The target is the immunity repressor.

Target sequence: MATNDQDVALLQQVIAAELRAARARTGRTQEEVADLTGYHRSTVNRLLGGTRKVDVLQLIDLAKALDTTPGEILDAAQREYERKKDTGPDPK

Starting antibody Fv, numbered sequentially along each chain: VH: QVQLVQSGAEVKKPGASVKVSCKASGYDITSRPMNWMRQAPGQGLEWMGWINPFLRRTTYADKFQGRVTFTLDTSISTAYMELSRLRSDDTAVYYCARLLRNSHTLDYWGQGTLVTVSS VL: DVVMTQSPLSLPVTLGQPASISCRSSQSFLPDEYESYLHWYLQKPGQSPQLLIYLVSKRFSGVPDRFSGSGSGTDFTLKISRVEAEDVGVYYCMQFLQAPGTFGQGTKLEIK

Here is the predicted structure of the unmutated complex.
């Protein structure tokens, strides 16, 4: 039901931010995450930076490499998305 | 020193299966995906797929899907490739190779295992 | 699948002379989200392939500086500035931008 580009972009950024927070808690570098998952380092960089959408399989793999679960990432992301959407979302 | 030592040559009949081993030394076999390639006589190299021991996930090239299985026994640092329903055009040298960190290339290769499939 | 096309397929060279091998991909390596995952291998007679150049131009450990790689987009080149007897074998380019990883057909380098 995020039917405009701003809502999709916000959710993409919030998911990336939750992944970055999980990475920070582990102390792992992006290079170490790439090694564990077998992803290109540029792919890890883009997914965590929010310049590329995270698909479901990537979320599963990244969550494992970040010592968390897809559910924990999505729950945290949904809460932050709702908070940010309430404080100033457009298109209202 | 990083080494990948493969099992010896095999001769098989069509319809059989073969299981090639690849024993790693000089590094932790679980730290990197292990890749499998083959090379038919007088032909080029063909990537068959890889196993990621951390994710416990395999990826097979479409051509081999349904006939190949990659496994790992971490207690003896050994990767395995099993190819079933062998045909004469499966005659090839089979290689294991380690993934070089995040460059998606192959830095150390096993010595190769010749598998001959003949009637 | 990305198709890698090498030329020439046979390369007789006089000892001490330069050699150049071309590799063309069916898809461009300049997407906004990927590095150029293009690599070069040498398979000497009776041996396993060995890595020479990775990521287009980076020499692997122990590879002499007479080997160099270049290129972008769909066109890549391996150069040997002065061919030595130990350089004989089959040279392969390889892409691993996308699965399945794919190799060129190989270029057999021989001393005349």
């Amino acid at each position: 039901m995020a039917t405009n580009d701003q809502d999709v972009a916000l959710l993409q950024q919030v998911i990336a931010a939750e992944l970055r927070a999980a990475r920070a808690r582990t102390g792992r570098t992006q290079e170490e995450v790439a090694d564990l998952t077998g992803y290109h380092r540029s792919t890890v960089n883009r997914l965590l930076g929010g310049t590329r959408k995270v698909d479901v399989l990537q979320l599963i793999d990244l969550a494992k490499a970040l010592d968390t679960t897809p559910g924990e990432i999505l729950d945290a992301a949904q809460r932050e998305y709702e908070r940010k959407k309430d404080t100033g979302p457009d298109p209202k | 020193q990083v080494q990948l030592v493969q099992s010896g040559a095999e001769v098989k009949k069509p319809g059989a299966s073969v299981k090639v081993s690849c024993k790693a030394s000089g590094y932790d076999i679980t730290s990197r995906p292990m890749n499998w390639m083959r090379q038919a006589p007088g032909q080029g190299l063909e990537w068959m797929g890889w196993i990621n021991p951390f994710l416990r996930r395999t990826t097979y090239a479409d051509k081999f899907q349904g006939r190949v299985t990659f496994t790992l026994d971490t207690s003896i640092s050994t990767a395995y490739m099993e190819l079933s329903r062998l045909r004469s055009d499966d005659t090839a040298v089979y290689y294991c190779a380690r993934l070089l960190r995040n460059s998606h290339t192959l830095d150390y290769w096993g010595q190769g295992t010749l598998v001959t499939v003949s009637s | 699948d990305v198709v890698m096309t090498q030329s020439p397929l046979s390369l007789p060279v006089t000892l001490g002379q330069p050699a150049s091998i071309s590799c063309r991909s069916s898809q461009s390596f300049l997407p906004d989200e990927y590095e150029s995952y293009l690599h070069w291998y040498l398979q000497k007679p009776g041996q396993s392939p060995q890595l020479l150049i990775y990521l287009v131009s980076k020499r692997f450990s122990g590879v002499p500086d007479r080997f160099s790689g270049s290129g972008s987009g769909t066109d890549f080149t391996l150069k040997i500035s002065r061919v030595e007897a130990e350089d004989v074998g089959v040279y392969y380019c390889m892409q691993f931008l996308q699965a399945p990883g794919t190799f060129g057909q190989g270029t057999k380098l021989e001393i005349k």

All structures and binding outcomes here are computed predictions, and none is an experimental measurement.

The first candidate carries VH F54S in CDR-H2. The phenylalanine lies against target L36, K64 and A65, and its backbone hydrogen-bonds to K64. The mutation is predicted to impair binding, so the starting design remains the reference. The serine variant cannot be placed reliably on the target. Serine is probably too small to cover the nonpolar surface that the ring covers.

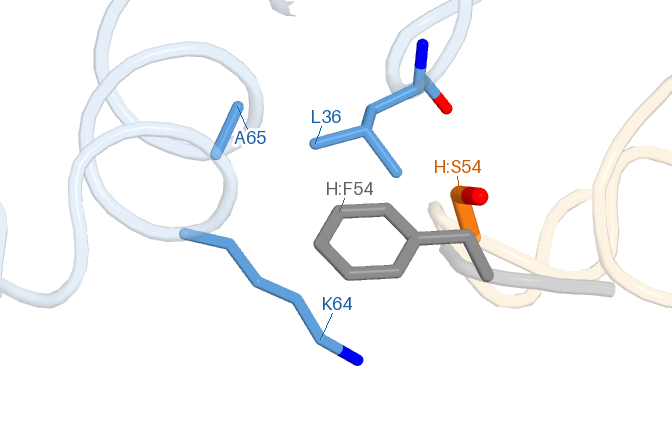
VH F54S laid onto the earlier design's pose near target L36, K64 and A65, with the old side chain gray, the new one orange and target residues blue. Each close-up shows one of several predicted models, with close polar atoms joined by dashes; a bond that most other predictions lack is treated as absent in the text.

VH R101K changes a CDR-H3 arginine that rests against target D35 and forms a salt bridge with it. Predicted affinity is higher, and this candidate becomes the reference. Lysine keeps the positive charge and still touches target D35, but the salt bridge is gone, so the contacts do not explain the gain.

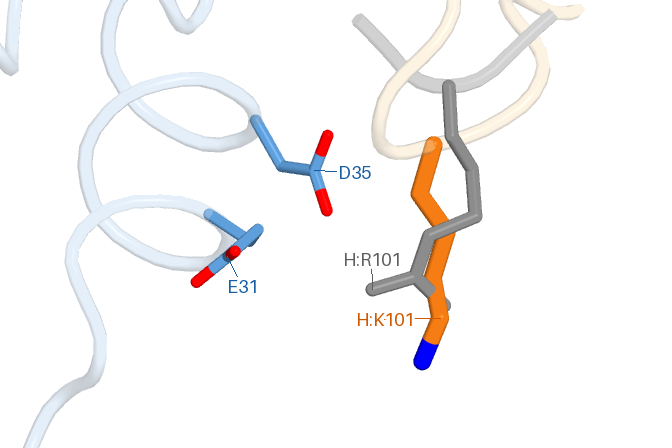
VH R101K beside target E31 and D35.

The next candidate combines VH W50S, N52T and F54Q in CDR-H2. In the reference, VH W50 lies against target G38, VH N52 hydrogen-bonds to the backbone of target L36 and T37, and VH F54 covers target L36, K64 and A65. The candidate comes out far behind in the prediction and is dropped. No dependable binding geometry emerges. Trading two aromatic side chains for polar ones likely removes much of the buried surface, though no single mutation can be blamed.

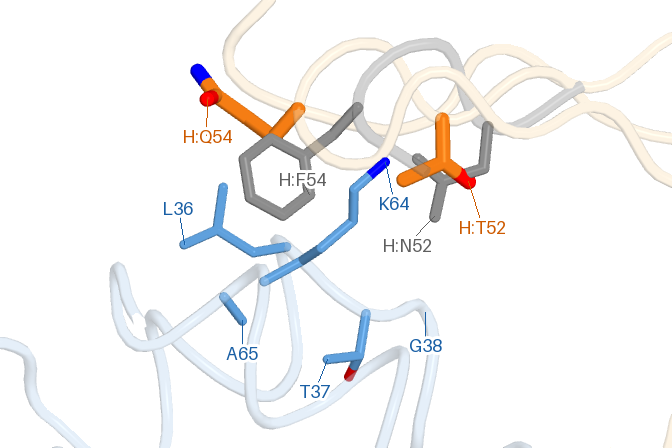
VH F54Q and N52T with target L36, T37, G38, K64 and A65.

VH K101H replaces the lysine that touches target D35. Predicted affinity is lower, and lysine stays. The variant's placement is uncertain. Histidine is shorter, stiffer and mostly neutral, so it may suit this acidic part of the target less well than lysine does.

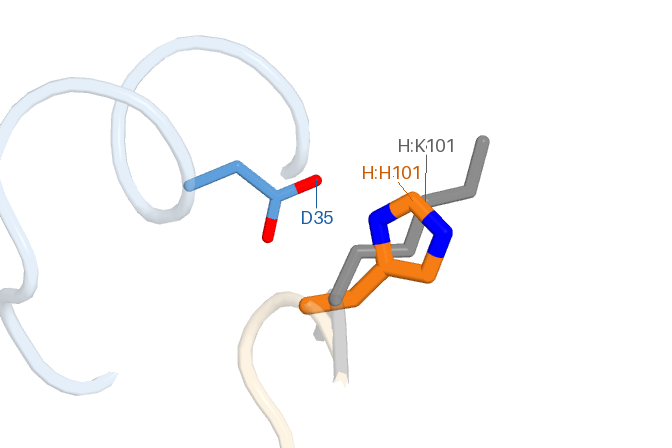
VH K101H next to target D35.

VH N52V is paired with VL E35D. The asparagine hydrogen-bonds to the backbone of target L36 and T37, while the CDR-L1 glutamate forms a salt bridge with target R41. Together the mutations are predicted to improve binding, and both are carried forward. VH V52 sits against target T37, and VL D35 preserves the salt bridge. Elsewhere, VH L55 reaches target K64, VL Y34 meets target R41, and VL E33 gains a salt bridge to target R46. A compact nonpolar residue and a shorter acid may let the loops settle closer, but their effects cannot be separated.

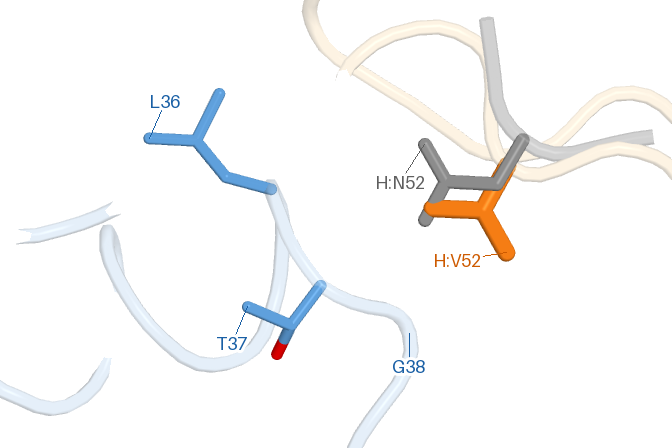
VH N52V alongside target L36, T37 and G38.

In CDR-H1, VH R32Y alters an arginine that only grazes target D35. Predicted affinity is much lower, leaving the reference unchanged. The variant yields no trustworthy arrangement on the target. So faint an original contact hardly explains the loss, although the arginine's charge may attract the acidic surface from a distance, or the tyrosine ring may not fit.

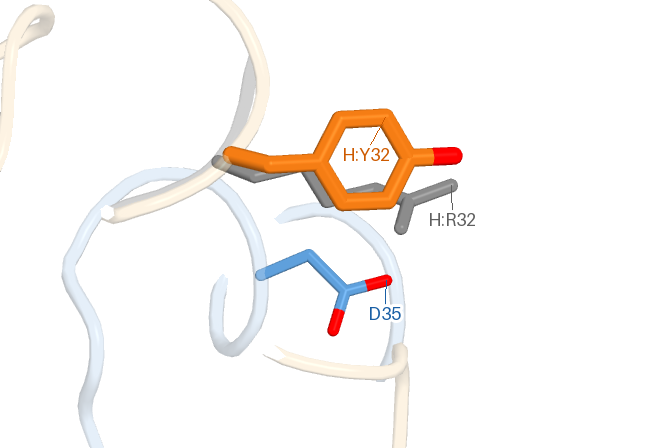
VH R32Y near target D35.

Another candidate brings together VH F54H, VH N102G and VL E33D. VH F54 covers target L36, K64 and A65. VH N102 touches target E31 and makes a backbone hydrogen bond to target D35. VL E33 hydrogen-bonds to target S42 and forms a salt bridge with target R46. The combination comes out ahead in the prediction and becomes the reference.

VH H54 still lies against target L36 and K64, and it hydrogen-bonds to the K64 backbone. VH G102 keeps its backbone bond, and VL D33 rests against target R46 with the salt bridge intact. VH R32 and P33 close in on target D35 and VH K101 reaches target E32, while VL Y34 leaves target R41. Histidine plausibly preserves a flat ring surface that serine and glutamine lack, and glycine may allow a closer approach, but the gain belongs to the set.

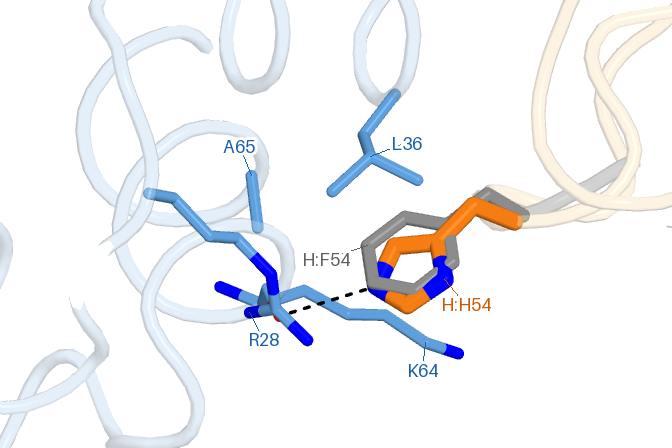
VH F54H among target R28, L36, K64 and A65.

VH L100Y, VH S103T and VL A99F alter the CDR3 loops. VH L100 brushes target D35, and the other two have no lasting contact with the target. This set is predicted to improve binding and is kept. VH T103 now touches target R41, whereas VH Y100 remains marginal and VL F99 makes no stable contact. VH R32 gains a salt bridge to target D35, and VH G102 bonds backbone to backbone with target R41. In exchange, VH K101 loses its contact and salt bridge with target E32, and VH H104 loses its hydrogen bond to the target Y39 backbone. The benefit may come from a repositioned CDR-H3, with each mutation's share unknown.

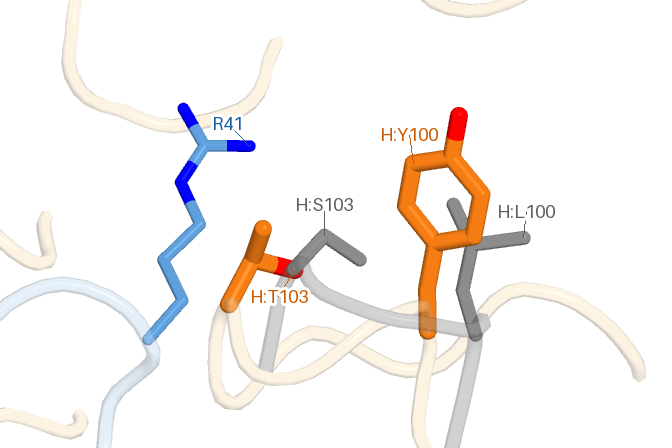
VH S103T and L100Y with target R41.

VL D32K reverses the charge of a CDR-L1 residue that has no persistent target contact in the reference. Predicted affinity is about the same, and the aspartate is retained. The lysine finds no regular partner either, although VL Y34 gains a hydrogen bond to target R52. The position probably lies too far out for its charge to matter much.

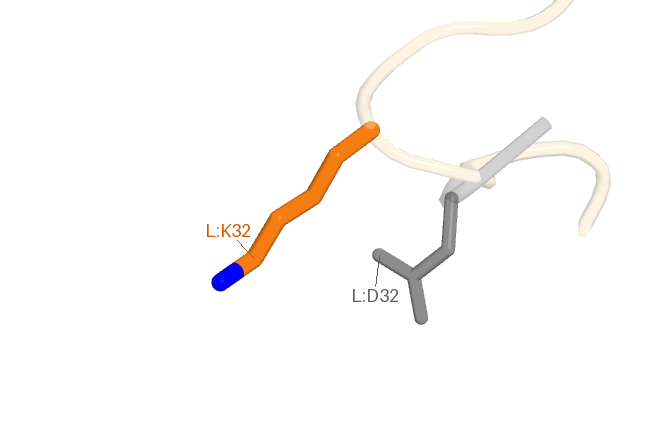
VL D32K, with no target residue close enough to be drawn.

VH P33L and L55I are tested together. The CDR-H1 proline sits against target D35, and the CDR-H2 leucine spans target T37, D61 and K64. The pair is predicted to impair binding severely and is discarded. VH I55 keeps the same partners, but VH L33 meets target G38 instead of D35. VH R32 no longer rests against target D35, and VH H54 loses both its packing and its hydrogen bond with target K64, while VL L97 gains a backbone hydrogen bond to target H40. Losing the rigid proline, or moving the side-chain branch closer to the backbone at VH 55, may displace these neighbors.

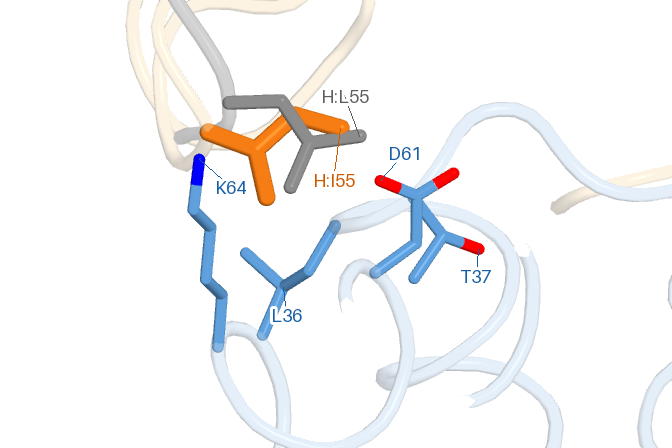
VH L55I with target L36, T37, D61 and K64.

VH L99G removes a CDR-H3 side chain at a position in only faint contact with target D35. The candidate comes out ahead in the prediction and takes over as the reference. Glycine is equally marginal to the interface, but VH V52 now reaches target G38 and VL Y37 hydrogen-bonds to the backbone of target S42. VH T103 parts from target R41. The effect is likely indirect, with extra room or backbone freedom letting the surrounding loops seat differently.

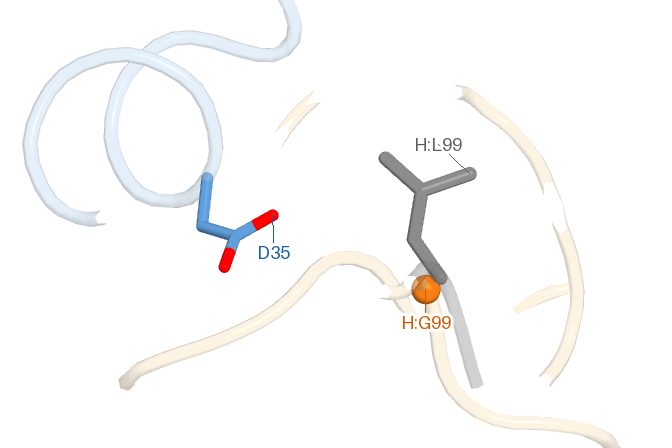
VH L99G near target D35.

VL P31H comes with VL L97V. The CDR-L1 proline has no consistent target contact, and the CDR-L3 leucine skims target H40. The candidate comes out about level in the prediction, and neither mutation is kept. Histidine also stays clear of the target and valine skims the same residue, suggesting that both side chains are peripheral.

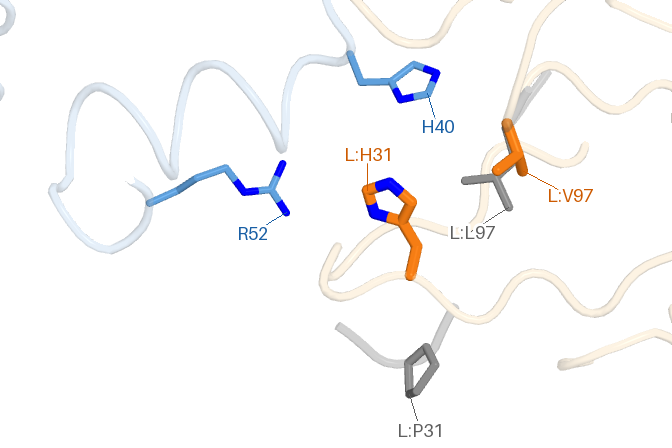
VL L97V and P31H with target H40 and R52.

VH G102T puts a side chain on the glycine whose backbone hydrogen-bonds to target D35 and to the backbone of target R41. Predicted affinity is far lower, so glycine stays. The modelled complex has no well-defined geometry. Since asparagine is accommodated here in earlier designs, the trouble may be threonine's branching next to the backbone, or a loop that now sits too close for a side chain.

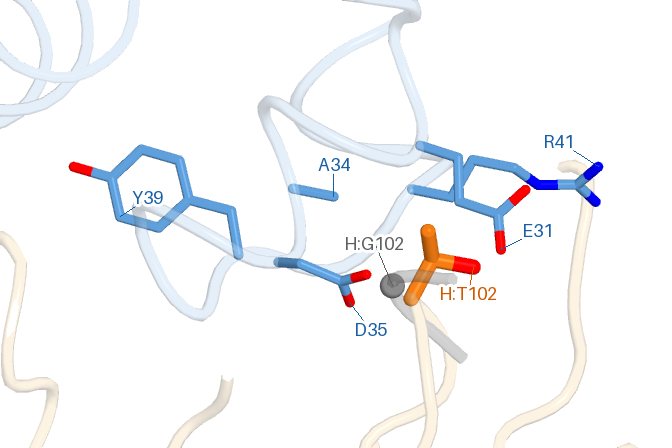
VH G102T amid target E31, A34, D35, Y39 and R41.

VL D32K is tried on the current reference, where the aspartate lightly brushes target R46. Predicted binding is essentially unchanged, and the mutation is not adopted. Lysine grazes target R52 instead, apparently exchanging one negligible contact for another.

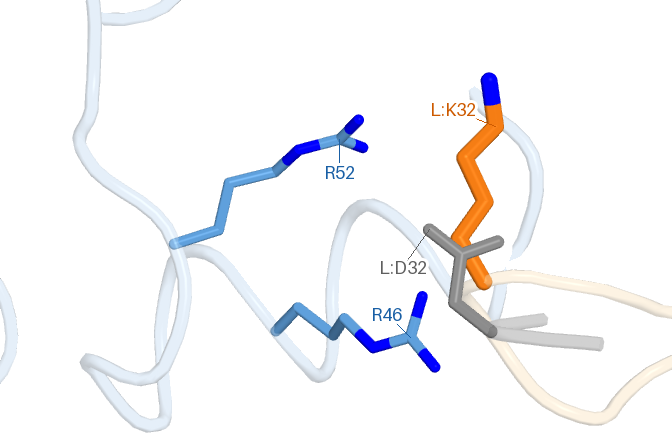
VL D32K near target R46 and R52.

VL L97V, on its own, shortens the leucine at the edge of target H40. The prediction puts it roughly even with the reference, which stands. Valine keeps the slight contact, and VL D33 gains a salt bridge to target R52 without evident benefit. Either aliphatic side chain seems adequate here.

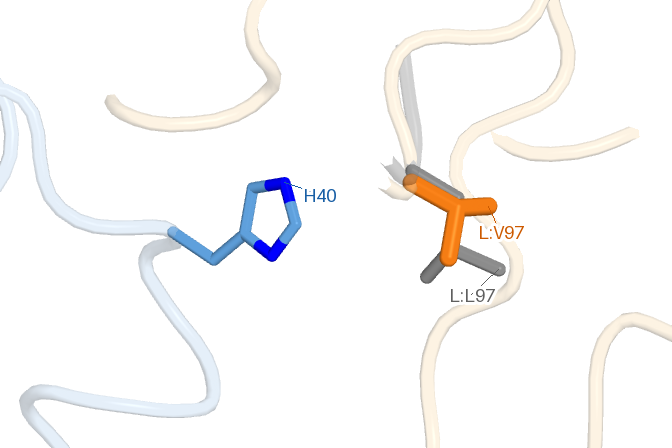
VL L97V beside target H40.

The best design overall is the reference established by VH L99G, and it comes out far ahead of the start in the prediction. It carries VH N52V, F54H, L99G, L100Y, R101K, N102G and S103T, with VL E33D, E35D and A99F.

Final sequence: VH: QVQLVQSGAEVKKPGASVKVSCKASGYDITSRPMNWMRQAPGQGLEWMGWIVPHLRRTTYADKFQGRVTFTLDTSISTAYMELSRLRSDDTAVYYCARGYKGTHTLDYWGQGTLVTVSS VL: DVVMTQSPLSLPVTLGQPASISCRSSQSFLPDDYDSYLHWYLQKPGQSPQLLIYLVSKRFSGVPDRFSGSGSGTDFTLKISRVEAEDVGVYYCMQFLQFPGTFGQGTKLEIK

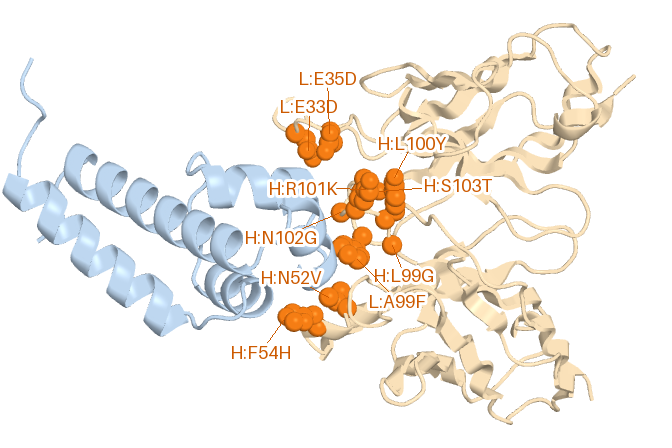
The whole final complex, with the target pale blue, the binder pale orange and side chains that differ from the start as orange spheres.

The predictions favor a binder that surrounds the target's G38 to H40 loop and grips the nearby helices. Facing acidic target E31 and D35, they favor long, positive side chains, with arginine at VH 32 and lysine at VH 101, supported by proline at VH 33. Over target L36, T37, G38 and K64, they favor rings and nonpolar surface: tryptophan at VH 50, valine at VH 52, a ring such as histidine at VH 54 and leucine at VH 55. Beside these, VH R57 pairs with target D61.

In CDR-H3, glycine is preferred at VH 99 and at VH 102, where the backbone makes the hydrogen bonds. VH H104, VL Y37 and the backbone of VL F96 hold target H40 in the modelled complex, with VL Y37 also bonding to target S42, though none of these is varied. An acid at VL 35 complements target R41, while VL K58 leaves an untested like charge close to that arginine.

The changes to avoid, by these predictions, are serine at VH 54, tyrosine at VH 32, histidine at VH 101, threonine at VH 102, the VH P33L and L55I pair, and stripping the aromatic residues from CDR-H2. The mutations tried at VL 31, 32 and 97 make little predicted difference.